# Mutating a helical minibinder against a DUF2849 protein

The target is a DUF2849 domain-containing protein from Alphaproteobacteria: MKILTANRLTDGEAVWFSTDHRWIESIEGSEIAADKAAEERLEAIGKAALDNNQVVDVNLIDIQLVDGEIRPLRLREQIRAAGPSNRTDLGKQARPEVSRAA

The starting design is an 80-residue minibinder: SSSVEKIFKLALLIIRRLERLLKEPVPKEEVEYMIDLALSLIEKMRFEARKSGDPEVIAEAARMEAEMYELIAKVRAKNQ

Co-folded model of the target and the binder:
């Protein structure tokens, strides 16, 4: 299974392509490609977004479902999904539901 | 154009993040994806600057590209 990820051109934030056809800052809600045709569609969406200067560093990444949650197979993508963010107030580590004393 | 302006702003942000990687201990995986992001931005910046046809934009993009490559080299050397 694969999902589409990139970095948003305007602020460099890690983003994922959602089932709502938007680029979102959470890996949750990503559109999952389970076959080759779905992968090719996501690749085309990523290429169009790159060409339209919406994102850079476009990747289709391997994931698995763990208790219904998306977990990237590669450690680098797990770390990227957890943060860090360019914005401390809107970053993945600064989200209200997941707070931690620094 | 506004696309080039966005790219230059992001390049400055990435430069600051690469500088932080030289000063602070970070996981190697963070180093890896930051380098990939920087390389992808260099490609986009080079393309958009040339597309603009503006000599001052092309020259500025070349200076930022050189600075980014120097930082990438330092980050790689620190993390060998």
């Amino acid at each position: 299974m694969k999902i589409l990820t990139a970095n948003r051109l305007t602020d460099g934030e890690a983003v994922w392509f959602s089932t709502d056809h938007r680029w979102i800052e959470s890996i949750e809600g990503s559109e999952i490609a389970a076959d080759k045709a779905a992968e090719e569609r996501l690749e085309a969406i990523g290429k169009a977004a790159l060409d339209n200067n919406q994102v850079v560093d476009v990747n289709l990444i391997d994931i698995q479902l763990v208790d219904g949650e998306i977990r990237p197979l590669r450690l680098r993508e797990q770390i990227r999904a957890a943060g860090p963010s360019n914005r401390t107030d809107l970053g993945k580590q600064a989200r209200p539901e997941v707070s931690r004393a620094a | 154009s506004s696309s080039v302006e966005k790219i230059f702003k992001l390049a400055l942000l990435i430069i600051r993040r690469l500088e932080r990687l030289l000063k602070e201990p970070v996981p190697k995986e963070e180093v890896e994806y930051m380098i990939d992001l920087a390389l992808s931005l260099i490609e986009k910046m080079r393309f958009e600057a040339r597309k603009s046809g503006d000599p001052e934009v092309i020259a500025e993009a070349a200076r930022m590209e050189a600075e980014m490559y120097e930082l990438i080299a330092k980050v790689r050397a620190k993390n060998q």

The complexes described here are models, and every binding outcome is a prediction drawn from them, with nothing measured.

The binder presents its first two helices to the site. On helix 1, S3 hydrogen-bonds to target N53, while K6, I7 and L10 cover the target's L9–G12 stretch and R17 reaches target N86. Helix 2 begins with E29, Y33 and D36 against a target helix bearing L75, R76, I79 and R80. It then runs past target N7 and D57 to bring its own K44 and E48 up to target N53.

Each round mutates the working design, meaning the best binder predicted so far.

## Round 1: S3V/E29M

If the binder takes on S3V/E29M, its engagement with the target will likely be impaired. The variant has no reliable placement. Valine cannot replace serine's hydrogen bond to target N53, and methionine removes a negative charge beside target L75, R76 and I79. Either loss could matter, and the starting design stays.

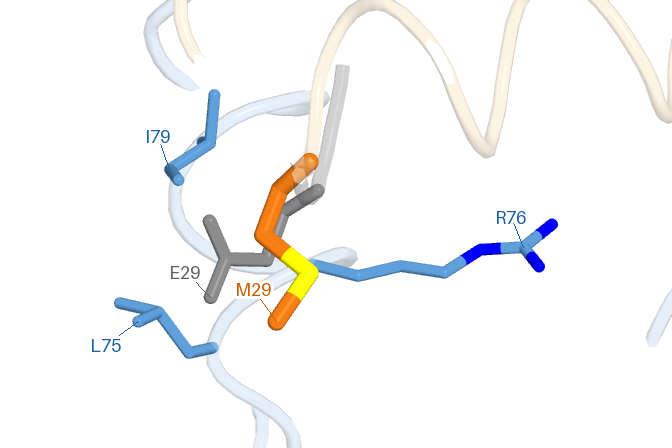
E29M beside target L75, R76 and I79, with the old side chain gray, the new one orange and target residues blue. Only one of the repeated predictions is pictured each time, with dashes for its possible hydrogen bonds; some don't hold up in repeat predictions, and the text doesn't count them.

## Round 2: S3D/L13I

With S3D/L13I, predicted affinity improves. D3 keeps the hydrogen bond to target N53 and also nestles against that residue, a carboxylate being a good partner for an amide. Where L13 only grazed target D11, I13 rests against target N86. Binder K6 meanwhile loses contact with target T10. Both mutated positions seem to fit more closely, so neither earns sole credit, and both enter the working design.

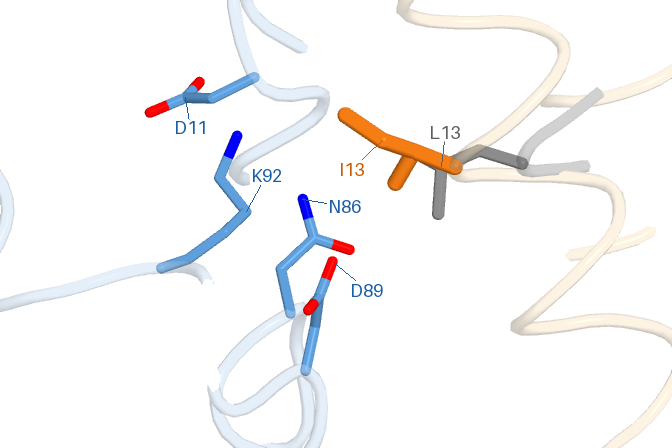
L13I with target D11, N86, D89 and K92.

## Round 3: E48L

The E48L variant is modelled as a far worse binder than the working design. E48 hydrogen-bonds to target N53, which leucine cannot do, and the complex no longer takes a definite arrangement. Since this is a single mutation, it argues directly for a polar partner on this side of the asparagine. E48 stays.

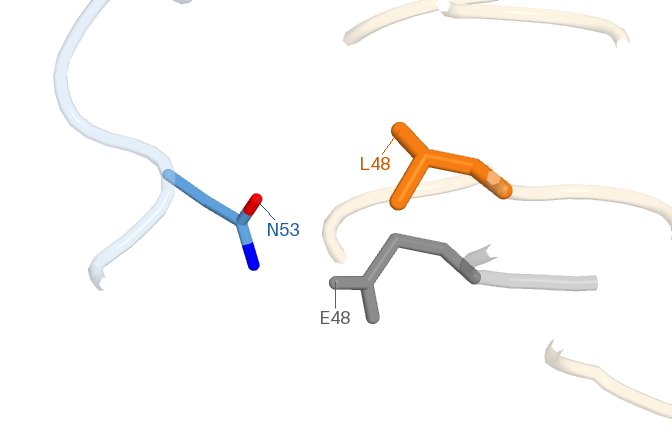
E48L beside target N53.

## Round 4: F8L/K9G

F8L/K9G is predicted to impair binding severely. Neither original residue has a steady target contact, so lost contacts do not explain why the docking becomes uncertain. Glycine may loosen helix 1, or the smaller leucine may support the binder's fold less well than phenylalanine. The pair is dropped.

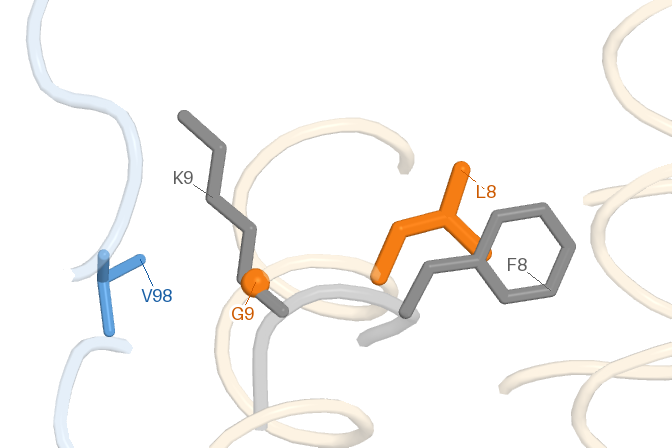
F8L and K9G, with target V98.

## Round 5: E29A/E48I

If the binder acquires E29A/E48I, its engagement is expected to be much weaker. No dependable complex emerges. Alanine removes most of the side chain lying against target L75, R76 and I79, and isoleucine cannot hydrogen-bond to target N53. Given round 3, losing E48 could be enough, leaving the cost of E29A unknown. Neither is kept.

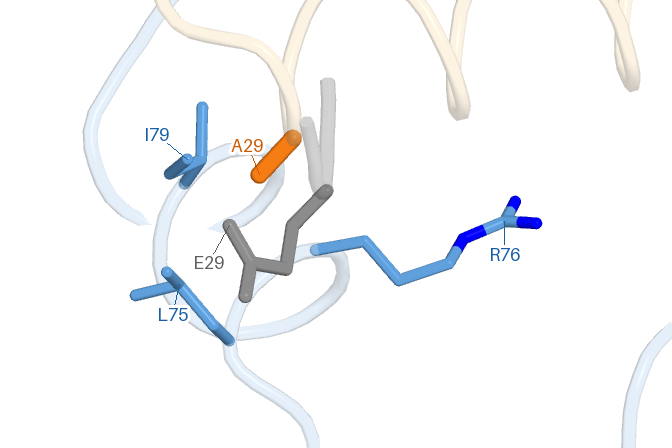
E29A with target L75, R76 and I79.

## Round 6: R17E/L39E

For R17E/L39E, computed affinity falls sharply. R17 lies against target N86 and hydrogen-bonds to it, whereas L39 has no steady partner on the target. The variant cannot be placed with confidence. Glutamate is shorter than arginine and lacks its donor groups, and a charge at position 39 might separately disturb the fold. The working design is unchanged.

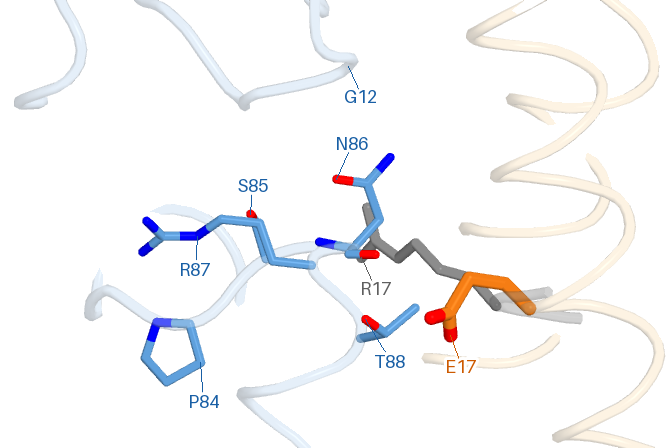
R17E with target G12 and P84 through T88.

## Round 7: E32Q/L37Q

The E32Q/L37Q variant looks, in the prediction, like a much poorer binder. In the working design, E32 forms salt bridges with target R74 and R76, and L37 leans on target N7. Glutamine neutralizes the first position and makes the second polar. Either might account for the loss of a defined binding mode, and both are discarded.

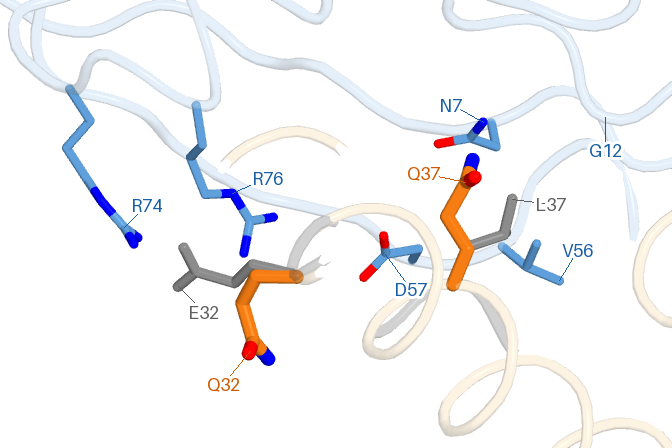
E32Q/L37Q laid onto the earlier design's pose, with target N7, G12, V56, D57, R74 and R76.

## Round 8: R17E

R17E alone is predicted to weaken binding greatly. The binder's position is again unresolved, so L39E is not needed for a drop like that in round 6. In this background the design seems to depend on the arginine, through its contact with target N86, its positive charge, or both. R17 is retained.

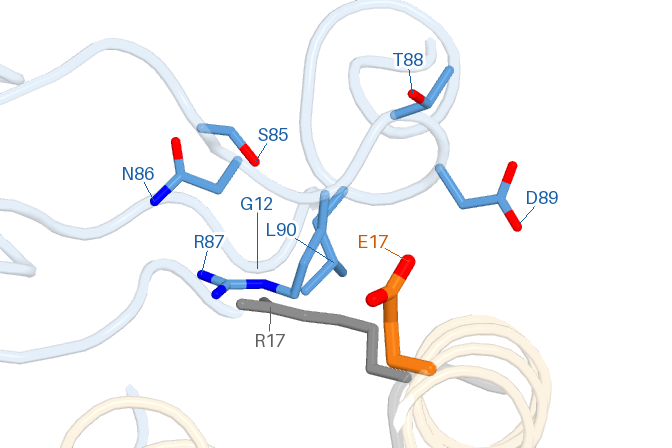
R17E with target G12 and S85 through L90.

## Round 9: E30S/L37T

If E30S/L37T goes in, engagement is expected to suffer badly. E30 sits against target P84 and L37 against target N7. Both replacements are shorter, and the model finds no convincing fit. As in round 7, a more polar residue replaces L37, which hints that its hydrophobic bulk matters, though a second mutation clouds both cases. The pair is set aside.

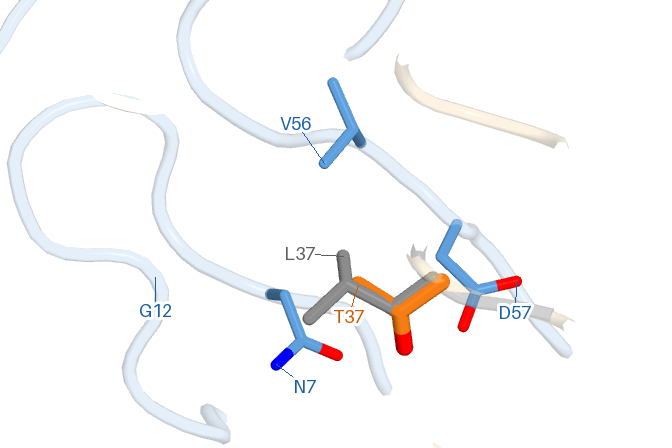
L37T laid onto the earlier design's pose, with target N7, G12, V56 and D57.

## Round 10: I7A/E56R

With I7A/E56R, predicted affinity rises. I7 rested on target L9, which A7 only brushes, and position 56 on binder helix 3 makes no steady target contact before or after. Elsewhere, binder K6 regains target T10, while R17 keeps its hydrogen bond to target N86 but no longer lies closely against it.

The smaller residue may let helix 1 settle differently, or the charge reversal may help indirectly; the contacts do not decide between these. Both mutations are carried forward.

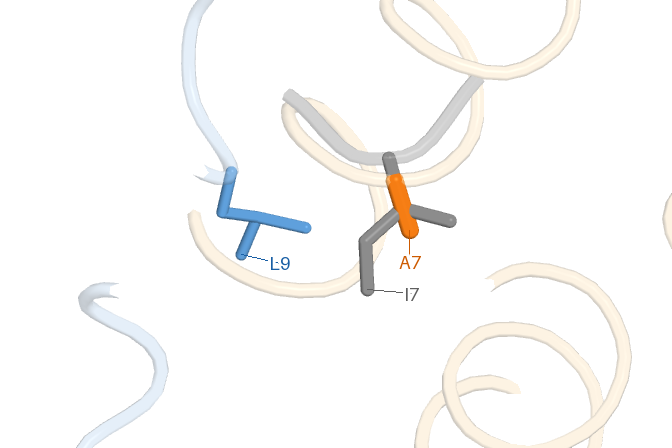
I7A beside target L9.

## Round 11: V26Y/K44V

The V26Y/K44V variant is modelled as a far weaker binder than the working design. K44 hydrogen-bonds to the target's L50 backbone and to N53, and lies along N53 and V56. Valine has neither the reach nor the amino group for this. That is a plausible reason for the uncertain placement, although tyrosine could also disrupt the binder loop, where V26 has no steady target contact. Neither is adopted.

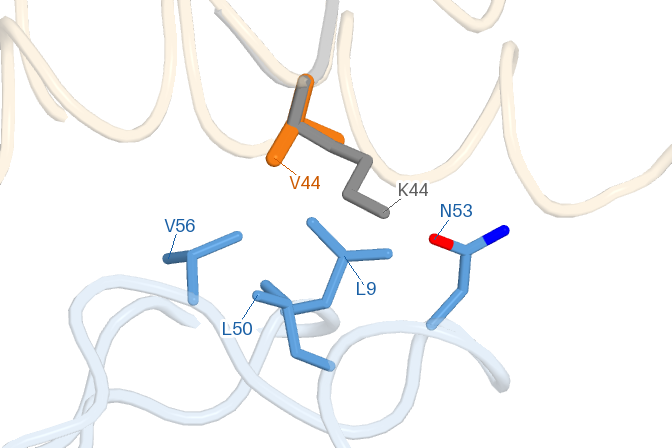
K44V laid onto the earlier design's pose, with target L9, L50, N53 and V56.

## Round 12: A11V/F47E

A11V/F47E appears to cut predicted binding sharply. Neither A11 nor F47 engages the target consistently, so the contacts offer no explanation for the poorly defined complex. Valine is bulkier than alanine and less suited to a helix, and glutamate replaces an aromatic ring with a charge, so the binder's own structure may suffer. The working design stands.

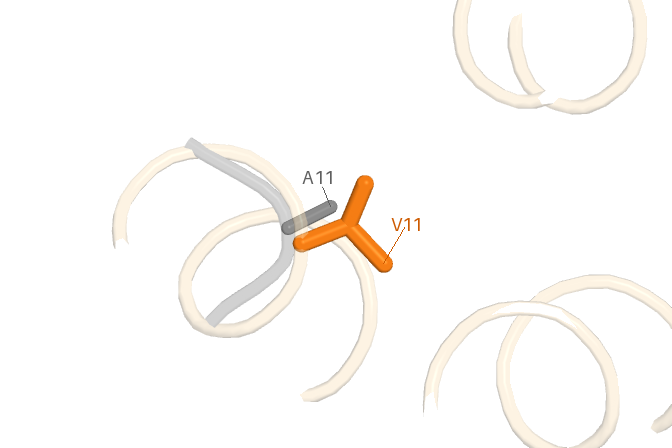
A11V laid onto the earlier design's pose, with no target residue near enough to draw.

## Round 13: P27I

If the binder takes on P27I, its engagement is expected to be enhanced. This loop position only skims target I79, as either proline or isoleucine, so the gain belongs to this mutation without a new contact to explain it. Removing the proline ring may give the backbone more freedom leading into helix 2. P27I joins the working design.

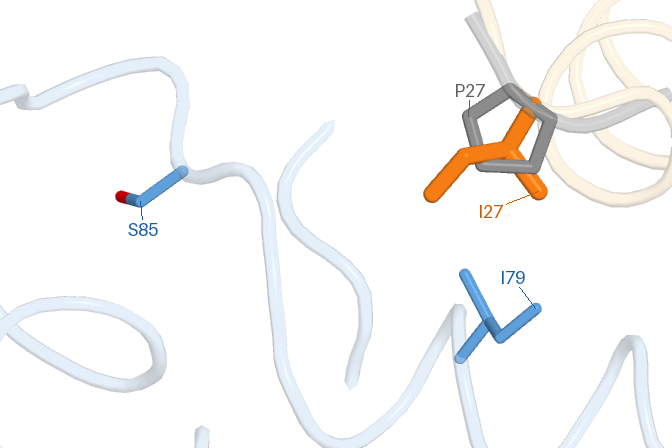
P27I with target I79 and S85.

## Round 14: S40R/K44T

For S40R/K44T, computed affinity drops steeply. S40 tucks against target D57 and hydrogen-bonds to its backbone, a close approach that arginine may be too large for. Threonine at 44 is probably too short to reach the target's L50 backbone and N53 as lysine does. The variant has no trustworthy docking, and both mutations are dropped.

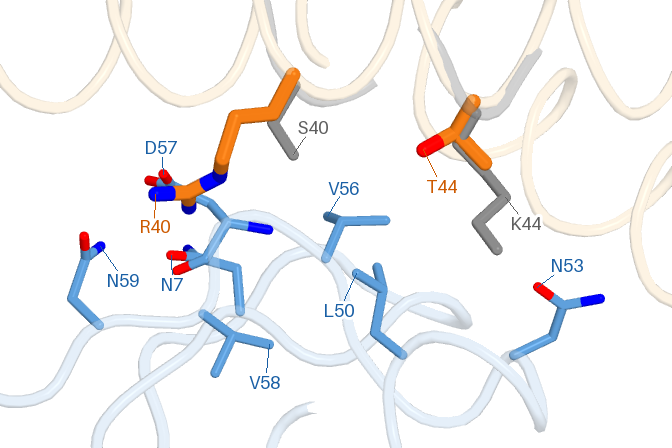
S40R/K44T laid onto the earlier design's pose, with target residues including L50, N53, V56 and D57.

## Round 15: R17E/M34L

The R17E/M34L variant is predicted to be neither a better nor a worse binder than the working design. E17 gives up the hydrogen bond to target N86, and position 34 has no steady target contact with either side chain.

The contrast with round 8 shows that the cost of R17E depends on context. M34L may compensate, or I7A, E56R and P27I, acquired since, may make the arginine less necessary. With no gain, the working design keeps R17 and M34.

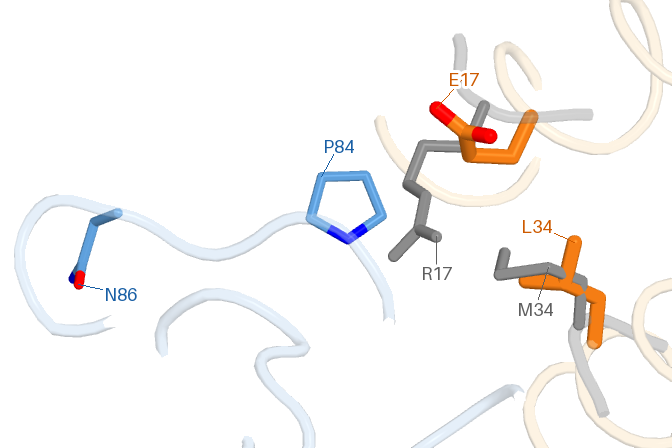
R17E and M34L, with target P84 and N86.

## Round 16: E30K

E30K is predicted to damage binding substantially. By now E30 has no steady target contact, and K30 merely grazes target S85, so direct contacts explain little. Electrostatics is a reasonable guess: this end of helix 2 faces target R76 and R80, where exchanging an acid for a base should be unfavorable. E30 stays.

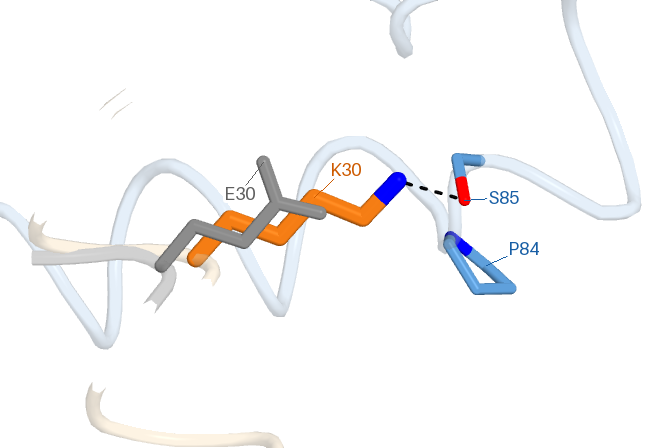
E30K with target P84 and S85.

## Round 17: K6A/R17E

If the binder carries K6A/R17E, its engagement is expected to be greatly reduced. K6 spans target L9 and T10, whereas A6 reaches only L9, and E17 again loses the bond to target N86. It is tempting to blame K6A, but this variant also lacks the M34L of round 15, so the comparison does not isolate it. Neither mutation is kept.

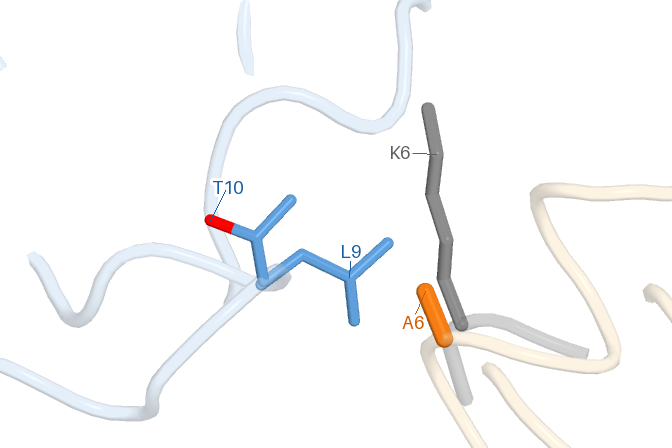
K6A beside target L9 and T10.

## Round 18: A7G/K44T

With A7G/K44T, predicted affinity is far lower. Glycine removes the methyl group that lightly touches target L9 and may destabilize helix 1. Threonine again takes away the long side chain serving target L50, N53 and V56. Like the other variants lacking K44, this one has no well-defined position on the target, and it is discarded.

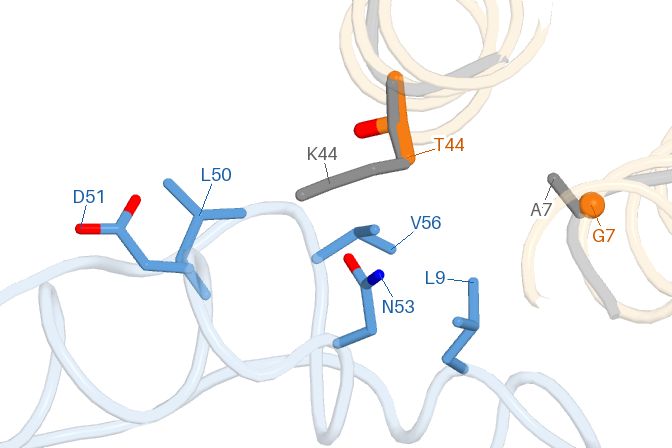
A7G/K44T laid onto the earlier design's pose, with target L9, L50, D51, N53 and V56.

## The final design: S3D/I7A/L13I/P27I/E56R

The best design overall is the one reached in round 13: SSDVEKAFKLALIIIRRLERLLKEPVIKEEVEYMIDLALSLIEKMRFEARKSGDPRVIAEAARMEAEMYELIAKVRAKNQ

It is predicted to bind far better than the start, and its interface is modelled with confidence. In this complex, binder I13 lies against target D11, rather than N86 as in round 2.

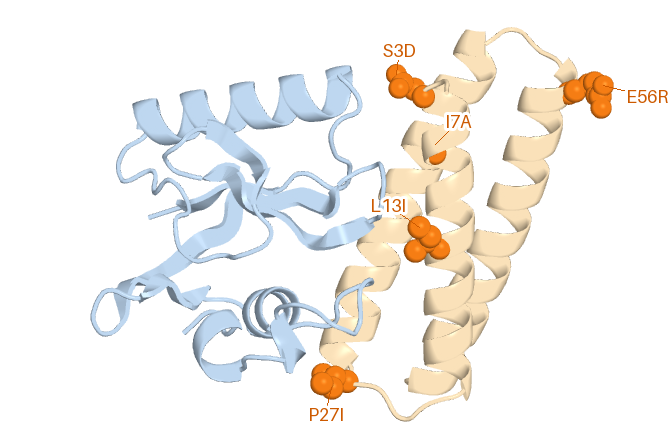
The final complex, with the target pale blue, the binder pale orange and side chains that differ from the start as orange spheres.

## What the target wants from a binder

The predictions favor polar partners around target N53, supplied by binder D3, K44 and E48. The evidence is cleanest for E48, where leucine alone is very costly. Every variant that shortens K44 also fares badly, though always with a second mutation.

Along helix 2, the favored design has a small hydrogen-bonding S40 at the target's D57 backbone and a hydrophobic L37 against target N7. Facing the target's arginine-bearing helix, it keeps acids at 29, 30 and 36, with D36 salt-bridged to R76 and the Y33 ring against R80. The case for D36 and Y33 rests on modelled contacts alone.

On helix 1, the predictions favor K6, L10 and I13 over the target's L9–G12 stretch, with alanine sufficient at position 7. Arginine is the safer choice at 17, opposite target N86, although one variant does as well without it. In the following loop, isoleucine is preferred to proline at 27.

The models argue against hydrophobic replacements for the partners of target N53 and against lysine at 30. More tentatively, they disfavor polar residues at 37 and glycine in helix 1. Positions without steady target contacts also need care, since mutating them can lower predicted binding as sharply as mutating the interface.